The starting design is a 74-residue minibinder that lays two helices against a mostly helical surface of its target, a STAS domain-containing protein from Vibrionaceae.

Target sequence: MSVSFTAGDGQQYHLSGRLDRDTVPDFWRQRDQWLPTDTALSLDLSALSRVDSAGMAMLLHLDKQLREKGQQVRYQGVPEQLKLLLSLSNVETFLDDAEHQKGV

Starting design: PPSPRERELLQEELDGAIAMLRAIAEDEAAAGDSDGKGINEIARIMRKIAHGLFPELKADADKVLDDVLAEIAQ

Structure prediction before any mutation:
């Protein structure tokens, strides 16, 4: 029962495993080990096997902190579980526009 | 009406939400920022999620989140 954040090619990163109440607190506390420094990056979520509201909260908080540092994150492969949570929260978040770009 | 399964799932979601809110609070306290702005924003979002997932348990969800926010604000 784990979660991993790994670098891919260029400014692409991958989250895999479980991003839930059991993994998020420790994973967030260890963020100095995995936080990217790229000015613009993409985060692939397709390998997440489980996401709950704790996982969503972490991703939103991460996105906010990166934005405050002048960094931008684009999300790919958003799991259906996470799409449901985003829809329920009425959050037009940076996570939700990953399927089609922002050109509403 | 809410089922026993539905109450269990609400508890699991709230436990996760609380764990993340406490982690954010510790992060902001370490940075010397205790205005609670980031915490309140996340809690508001999690309240909406809980209301959407468990519409017949809104009061239960509100009570838990409000109690955690009050503890963090202390």
């Amino acid at each position: 029962m784990s979660v991993s954040f790994t670098a891919g090619d260029g400014q692409q990163y991958h989250l895999s495993g479980r991003l839930d109440r059991d993994t998020v607190p420790d994973f967030w506390r260890q963020r100095d080990q995995w936080l990217p420094t790229d000015t613009a990056l993409s985060l692939d979520l397709s390998a997440l096997s489980r996401v709950d509201s704790a996982g969503m909260a972490m991703l939103l908080h991460l996105d906010k902190q990166l934005r405050e540092k002048g960094q931008q994150v684009r999300y790919q492969g958003v799991p259906e579980q996470l799409k449901l949570l985003l829809s329920l929260s009425n959050v037009e978040t940076f996570l939700d526009d990953a399927e089609h770009q922002k050109g509403v | 009406p809410p089922s026993p399964r539905e109450r269990e799932l609400l508890q699991e979601e709230l436990d996760g939400a609380i764990a993340m809110l406490r982690a954010i609070a510790e992060d902001e306290a370490a940075a010397g920022d205790s205005d609670g702005k980031g915490i309140n924003e996340i809690a508001r979002i999690m309240r909406k999620i809980a209301h959407g997932l468990f519409p017949e348990l809104k009061a239960d969800a509100d009570k838990v989140l409000d109690d955690v926010l009050a503890e963090i604000a202390q």

All structures are modeled, and every binding outcome is a prediction drawn from those models, not a measurement.

On the binder's first helix, Met20 sits among target Val24, Trp28, Ala54, Ala57, Met58 and His61. Binder Glu13 hydrogen-bonds to target Ser53, while Glu26 and Asp27 form salt bridges with target Arg29 and Arg31. The second helix sets Ile45, Ile49 and Leu53 against a largely hydrophobic surface including target Met56, Leu60, Leu85, Leu88 and Val91.

## Design 1

Alanine 19 changes to valine and alanine 23 to leucine, on the first helix, where the alanines only graze target Pro25 and Trp28. The pair is expected to improve binding and is carried forward. Val19 rests on target Pro25, and Leu23 on target Pro25, Trp28 and Arg29, probably burying more nonpolar surface between them.

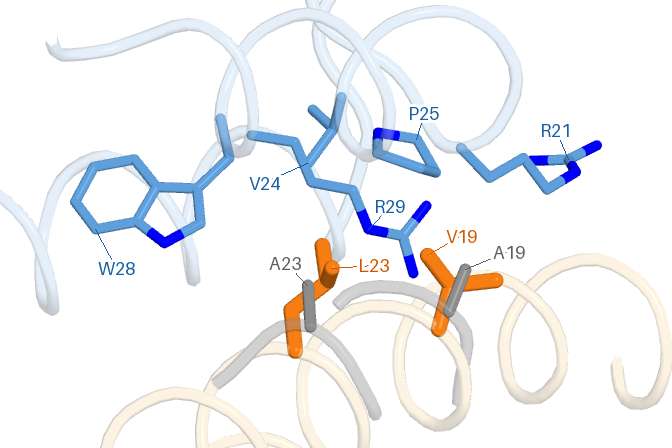
Alanine 19 to valine and alanine 23 to leucine near target Pro25, Trp28 and Arg29, with old side chains gray, new ones orange and target residues blue. The close-ups each come from a single predicted structure, whose polar contacts are dashed; the discussion ignores those that don't recur across predictions.

## Design 2

Glutamate 12 changes to aspartate, isoleucine 24 to valine and isoleucine 42 to leucine. The originals meet target Arg21 (through a salt bridge), His61 and Leu60, respectively. Versus the best design so far, this variant is probably an equally good binder, and it is not kept. Asp12 and Val24 retain their partners, minus the salt bridge, and Leu42 shifts to target Ala57.

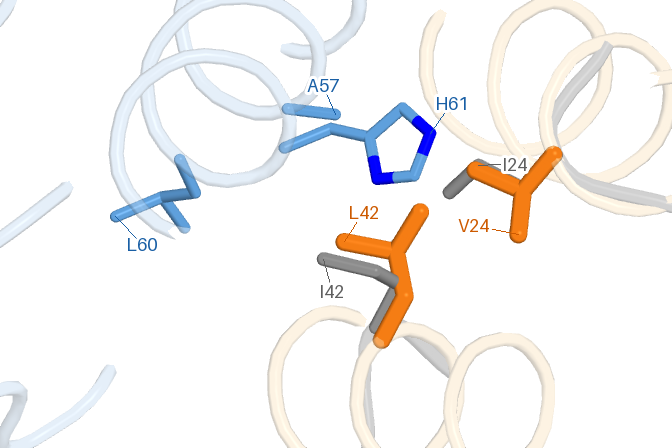
Isoleucine 42 to leucine and isoleucine 24 to valine, with target Ala57, Leu60 and His61.

## Design 3

Glycine 16, lightly touching target Arg21 and Ala54 from the first helix, changes to tryptophan. Introducing it sharply lowers predicted affinity, so glycine stays. Trp16 lies against target Arg21, but may be too bulky for the helix to seat closely.

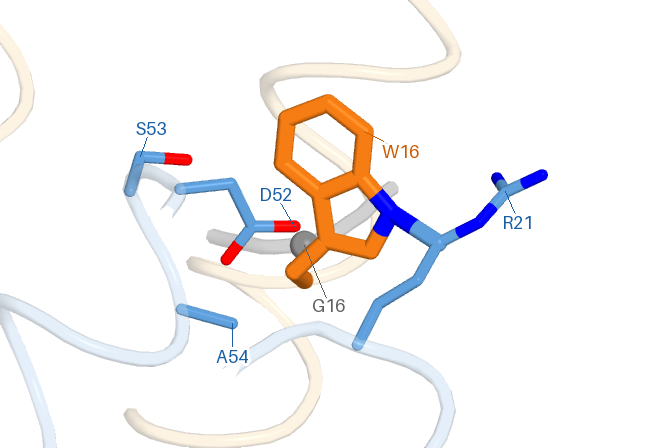
Glycine 16 to tryptophan, with target Arg21, Ser53 and Ala54.

## Design 4

Glutamate 12, paired with target Arg21, changes to tyrosine, and lysine 48, against target Ser89, to glutamine. Carrying both, the binder forms a modeled interaction about matching that of the best design so far; neither is kept. Tyr12 hydrogen-bonds to target Arg50 and, through its backbone, Arg21, perhaps offsetting the lost salt bridge. Gln48 still meets target Ser89.

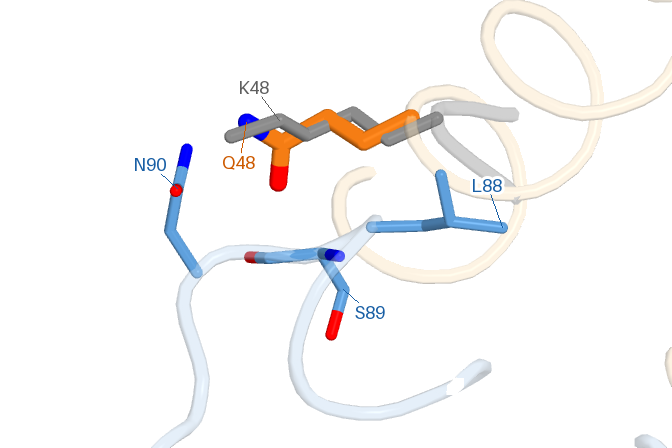
Lysine 48 to glutamine, with target Leu88, Ser89 and Asn90.

## Design 5

Leucine 23, which covers target Pro25, Trp28 and Arg29, changes to proline. The prediction is a large improvement, and proline is carried forward. Pro23 only brushes target Trp28, and the salt bridges to target Arg21 and Arg29 disappear. However, binder Gly16 gains a backbone-to-backbone hydrogen bond with target Ala54, while Val19 and Met20 reach target Ala54 and Val24. Proline usually disrupts helices, but here may reseat this one favorably.

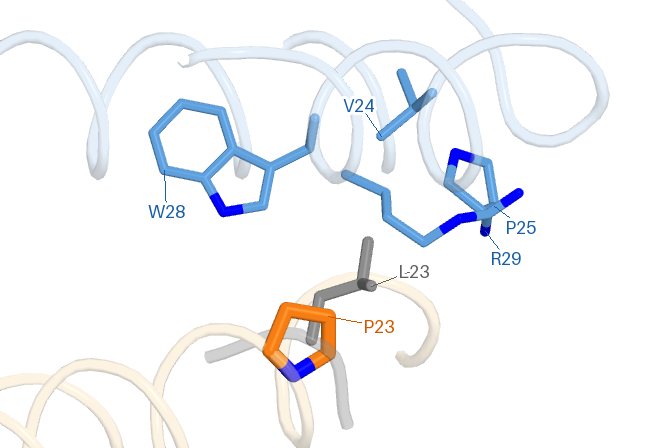
Leucine 23 to proline, with target Val24, Pro25, Trp28 and Arg29.

## Design 6

Isoleucine 24, against target His61, changes to serine. This is expected to weaken binding greatly and is dropped. Ser24 still meets the histidine, but binder Asp27, Ile45 and Ile49 lose contacts, suggesting that a nonpolar side chain here helps position both helices.

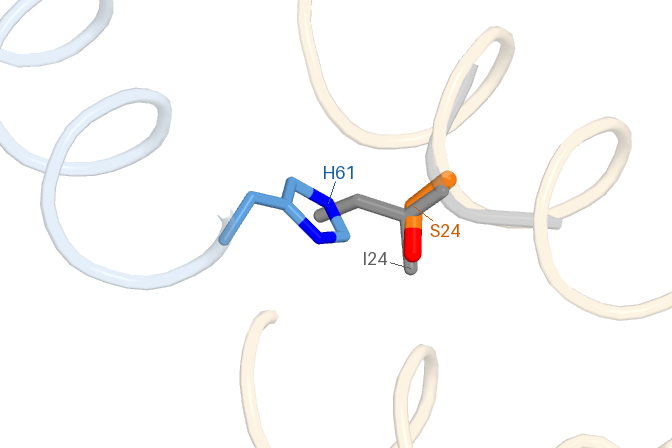
Isoleucine 24 to serine, with target His61.

## Design 7

Methionine 20 changes to valine, methionine 46 to alanine and lysine 48 to serine. Met20 lies among target Val24, Trp28, Ala57, Met58 and His61; the others touch target Ala57 and Ser89. Versus the best design so far, this is probably a much weaker binder, and it is discarded. Val20 falls short of target Trp28, Met58 and His61, Ala46 has no stable partner, and Ser48 keeps target Ser89. Losing the methionines' reach is a plausible cause, though no substitution is isolated.

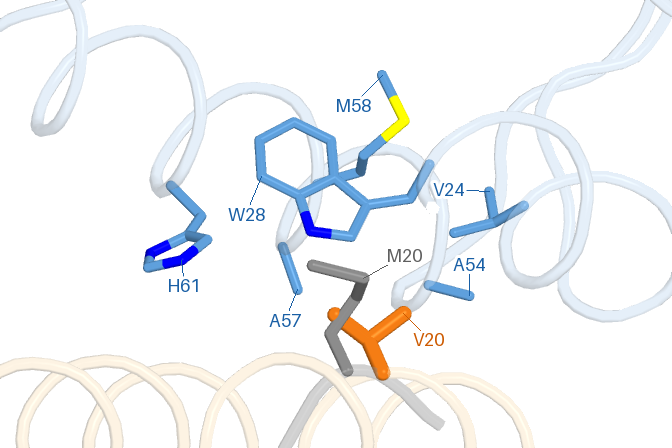
Methionine 20 to valine, with target Val24, Trp28, Met58 and His61.

## Design 8

Alanine 17, grazing target Ser53, changes to glycine, and isoleucine 42, on target Leu60, to leucine. Introducing them lowers predicted affinity, and neither is kept. Leu42 moves to target Ala57, and binder Ile45 also leaves target Leu60. Since Leu42 appears tolerated in design 2, glycine's tendency to loosen helices may contribute.

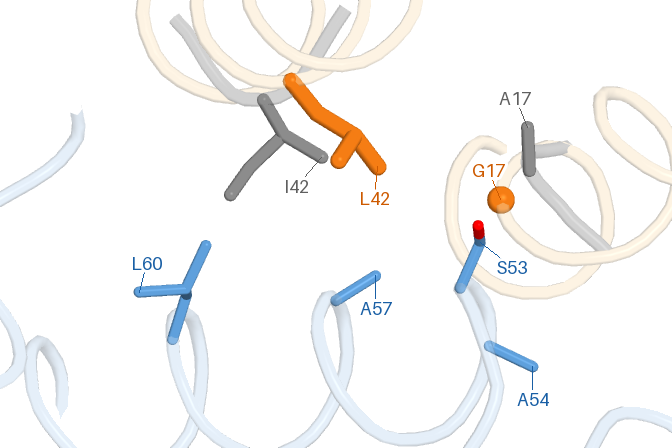
Isoleucine 42 to leucine and alanine 17 to glycine, with target Ser53, Ala57 and Leu60.

## Design 9

Alanine 17 changes to isoleucine, isoleucine 24 to leucine and isoleucine 45 to valine. The first two adjoin target Ser53 and His61; Ile45 spans target Leu60, Ser89 and Val91. With these, the modeled interaction is far weaker than that of the best design so far, which stands. Ile17 and Leu24 keep their partners, but Val45 loses target Leu60, and Gly16 its bond to target Ala54. Binder Glu13 also approaches the like-charged target Asp52. Any of these could contribute.

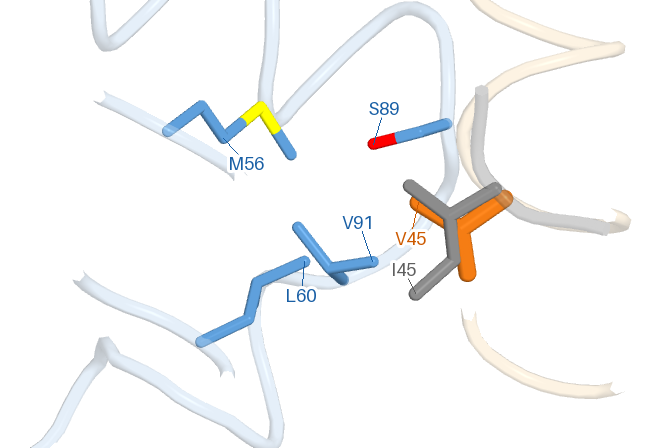
Isoleucine 45 to valine, with target Leu60, Ser89 and Val91.

## Design 10

Glutamate 13 changes to phenylalanine, proline 23 to leucine and isoleucine 39 to arginine. Glu13 hydrogen-bonds to target Ser53, Pro23 skims target Trp28, and Ile39, on the second helix, has no consistent contact. The computed result is an improvement, and all three are carried forward.

Phe13 lies on target Ser53 and Met56, and the backbones of Phe13 and Ala17 hydrogen-bond to that serine. Leu23 covers target Val24, Pro25, Trp28 and Arg29, and binder Glu26 regains its salt bridge, although Gly16 loses its bond to target Ala54. Arg39 remains unengaged. Added nonpolar contact and less negative charge near target Asp52 may both help, but the contributions cannot be separated.

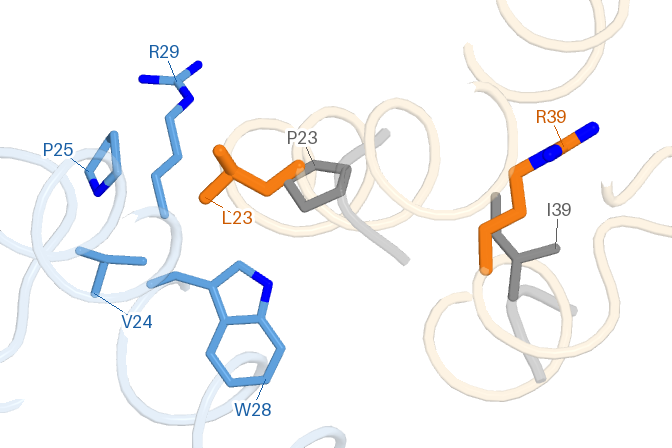
Proline 23 to leucine and isoleucine 39 to arginine, with target Pro25, Trp28 and Arg29.

## Design 11

Aspartate 27 changes to tryptophan, isoleucine 49 to leucine and leucine 53 to histidine. Asp27 bonds with target Trp28 and Arg31, Ile49 meets target Met56, Leu85 and Ser89, and Leu53 meets target Leu85 and Leu88. The set is expected to weaken binding and is dropped. Leu49 trades target Leu85 for Leu86, and His53 adds a hydrogen bond to the target Leu85 backbone. Trp27 merely grazes target Arg31, so the lost salt bridge is one possible cause.

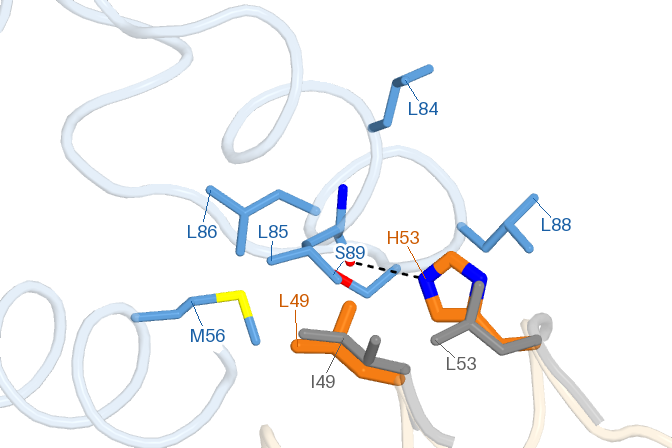
Isoleucine 49 to leucine and leucine 53 to histidine, with target Met56, Leu85, Leu86 and Leu88.

## Design 12

Phenylalanine 13 changes to tyrosine, leucine 23 to isoleucine and leucine 53 to alanine. Their contacts include target Met56, Arg29 and Leu85, respectively. This variant probably binds about as well as the best design so far and is not kept. Tyr13 preserves the ring's contacts, while Ile23 loses target Arg29 and Ala53 loses target Leu85, suggesting those contacts are dispensable here.

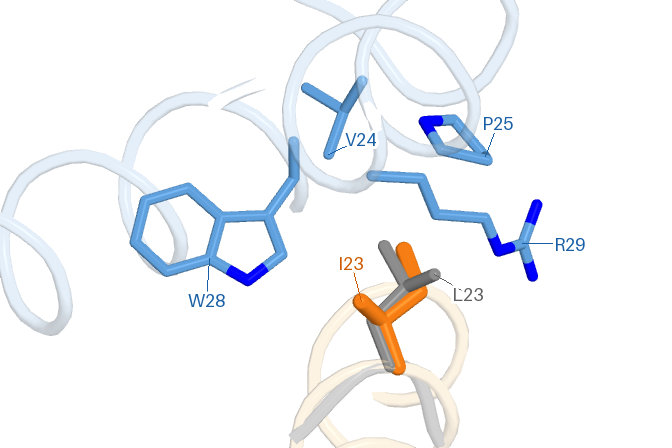
Leucine 23 to isoleucine, with target Val24, Pro25, Trp28 and Arg29.

## Design 13

Aspartate 15, just reaching target Arg21, changes to glycine, and glutamate 41, salt-bridged to target Lys64, to methionine. Introducing them keeps predicted affinity about level; neither is adopted. Gly15 stays marginal, while Met41 rests against target Lys64 and Phe94, perhaps replacing charge pairing with nonpolar contact.

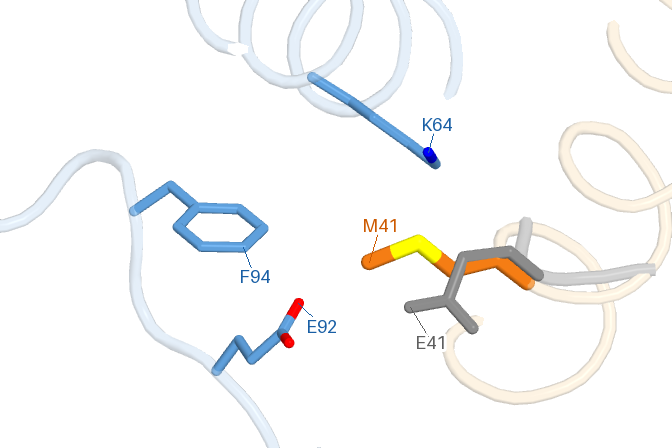
Glutamate 41 to methionine, with target Lys64, Glu92 and Phe94.

## Design 14

Serine 34, in a binder loop without lasting target contact, changes to threonine. The modeled interaction roughly matches that of the best design so far, and serine stays. Thr34 is likewise off the interface, which probably explains the result.

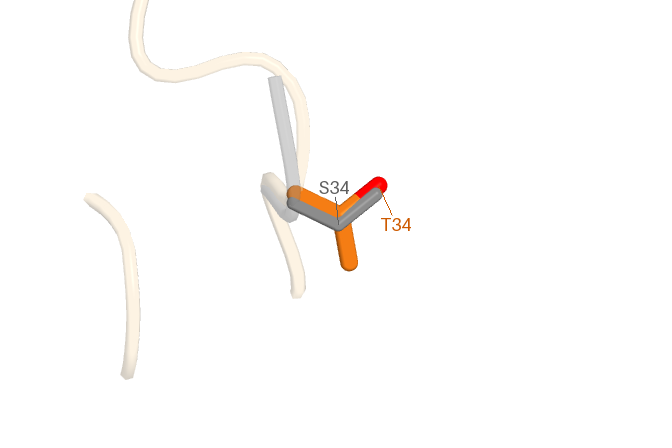
Serine 34 to threonine, with no target residue near enough to draw.

## Design 15

Alanine 17 changes to serine, isoleucine 42 to methionine and lysine 48 to arginine. Ala17 bonds to target Ser53, Ile42 touches target Leu60 and His61, and Lys48 touches target Ser89. The prediction is essentially no change, and none is kept. Ser17 retains the backbone bond, Met42 meets target Ala57 and His61, and Arg48 hydrogen-bonds to the target Ser89 backbone without evident net benefit.

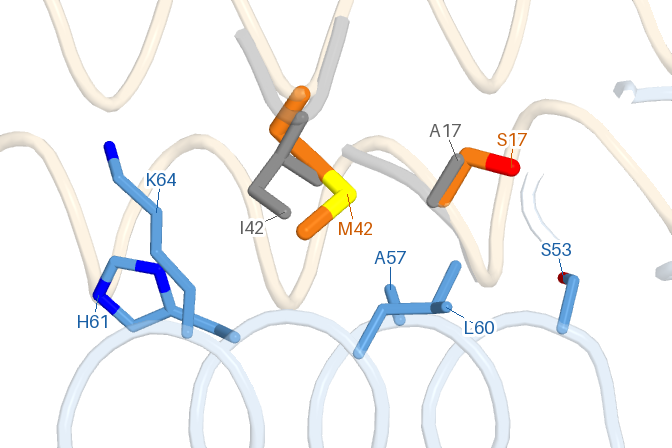
Isoleucine 42 to methionine and alanine 17 to serine, with target Ser53, Ala57, Leu60 and His61.

## Design 16

Alanine 17, bonded to target Ser53, changes to valine, and glycine 52, skimming target Leu88 from the second helix, to alanine. The pair is expected to leave binding much as it is and is not adopted. Val17 keeps the backbone bond. Ala52 settles against target Leu88 while Phe13 loses target Met56, changes that may cancel.

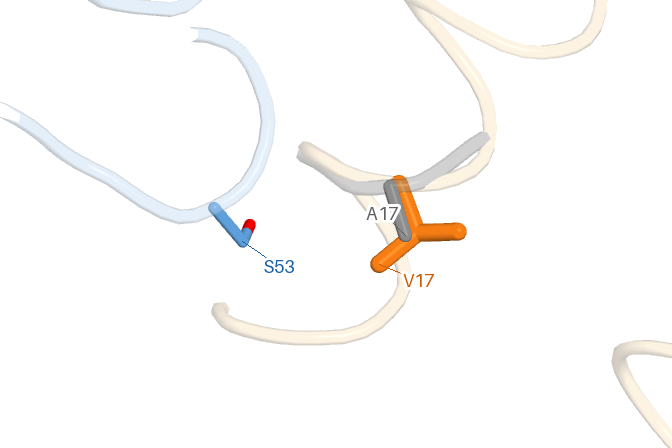
Alanine 17 to valine, with target Ser53.

## Design 17

Leucine 23, across target Val24, Pro25, Trp28 and Arg29, changes to isoleucine, and glycine 52, near target Leu88, to alanine. Versus the best design so far, this is probably an equally good binder, and it is not kept. Ile23 holds only target Pro25 and Trp28, a loss possibly balanced by Ala52 against target Leu88.

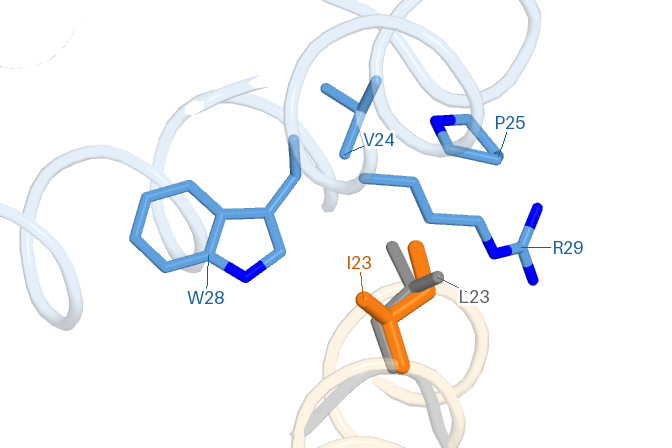
Leucine 23 to isoleucine, with target Val24, Pro25, Trp28 and Arg29.

## The resulting binder

Design 10 is the best overall and is predicted to bind far better than the start, from which it differs by Phe13, Val19, Leu23 and Arg39.

Final sequence: PPSPRERELLQEFLDGAIVMLRLIAEDEAAAGDSDGKGRNEIARIMRKIAHGLFPELKADADKVLDDVLAEIAQ

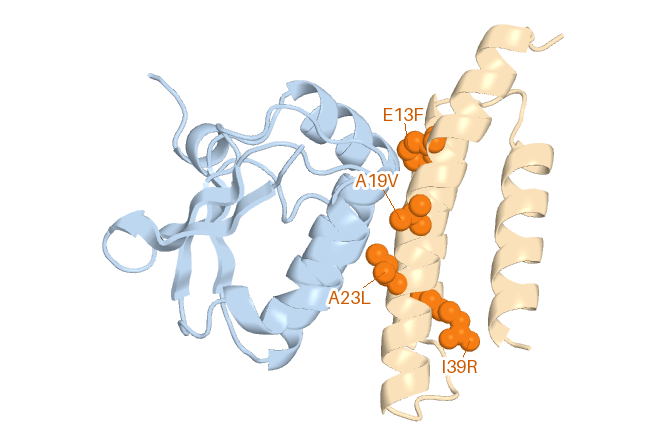
The final complex, with the target pale blue, the binder pale orange and side chains that differ from the start as orange spheres.

The predictions favor a hydrophobic binder face edged with polar bonds. On the first helix, this means an aromatic ring at 13 over target Met56, glycine at 16, valine at 19, a long methionine at 20 reaching target Trp28 and Met58, and isoleucine or perhaps valine at 24 against target His61. Position 23 accepts leucine or isoleucine, with proline strongly favored in one background. Backbone bonds to target Ser53, and acidic residues at 26 and 27 facing target Arg29 and Arg31, complete this side.

On the second helix, the favored designs keep nonpolar Ile45, Met46 and Ile49 against target Val91, Met56 and Leu85, although these are varied only in combination. Binder positions 12, 15, 34, 41, 48 and 52 tolerate some change. The predictions most clearly disfavor great bulk at 16 and a small polar residue at 24. Combined substitutions also argue, less certainly, against shortening 20, 45 or 46, placing glycine at 17, or removing the charge at 27.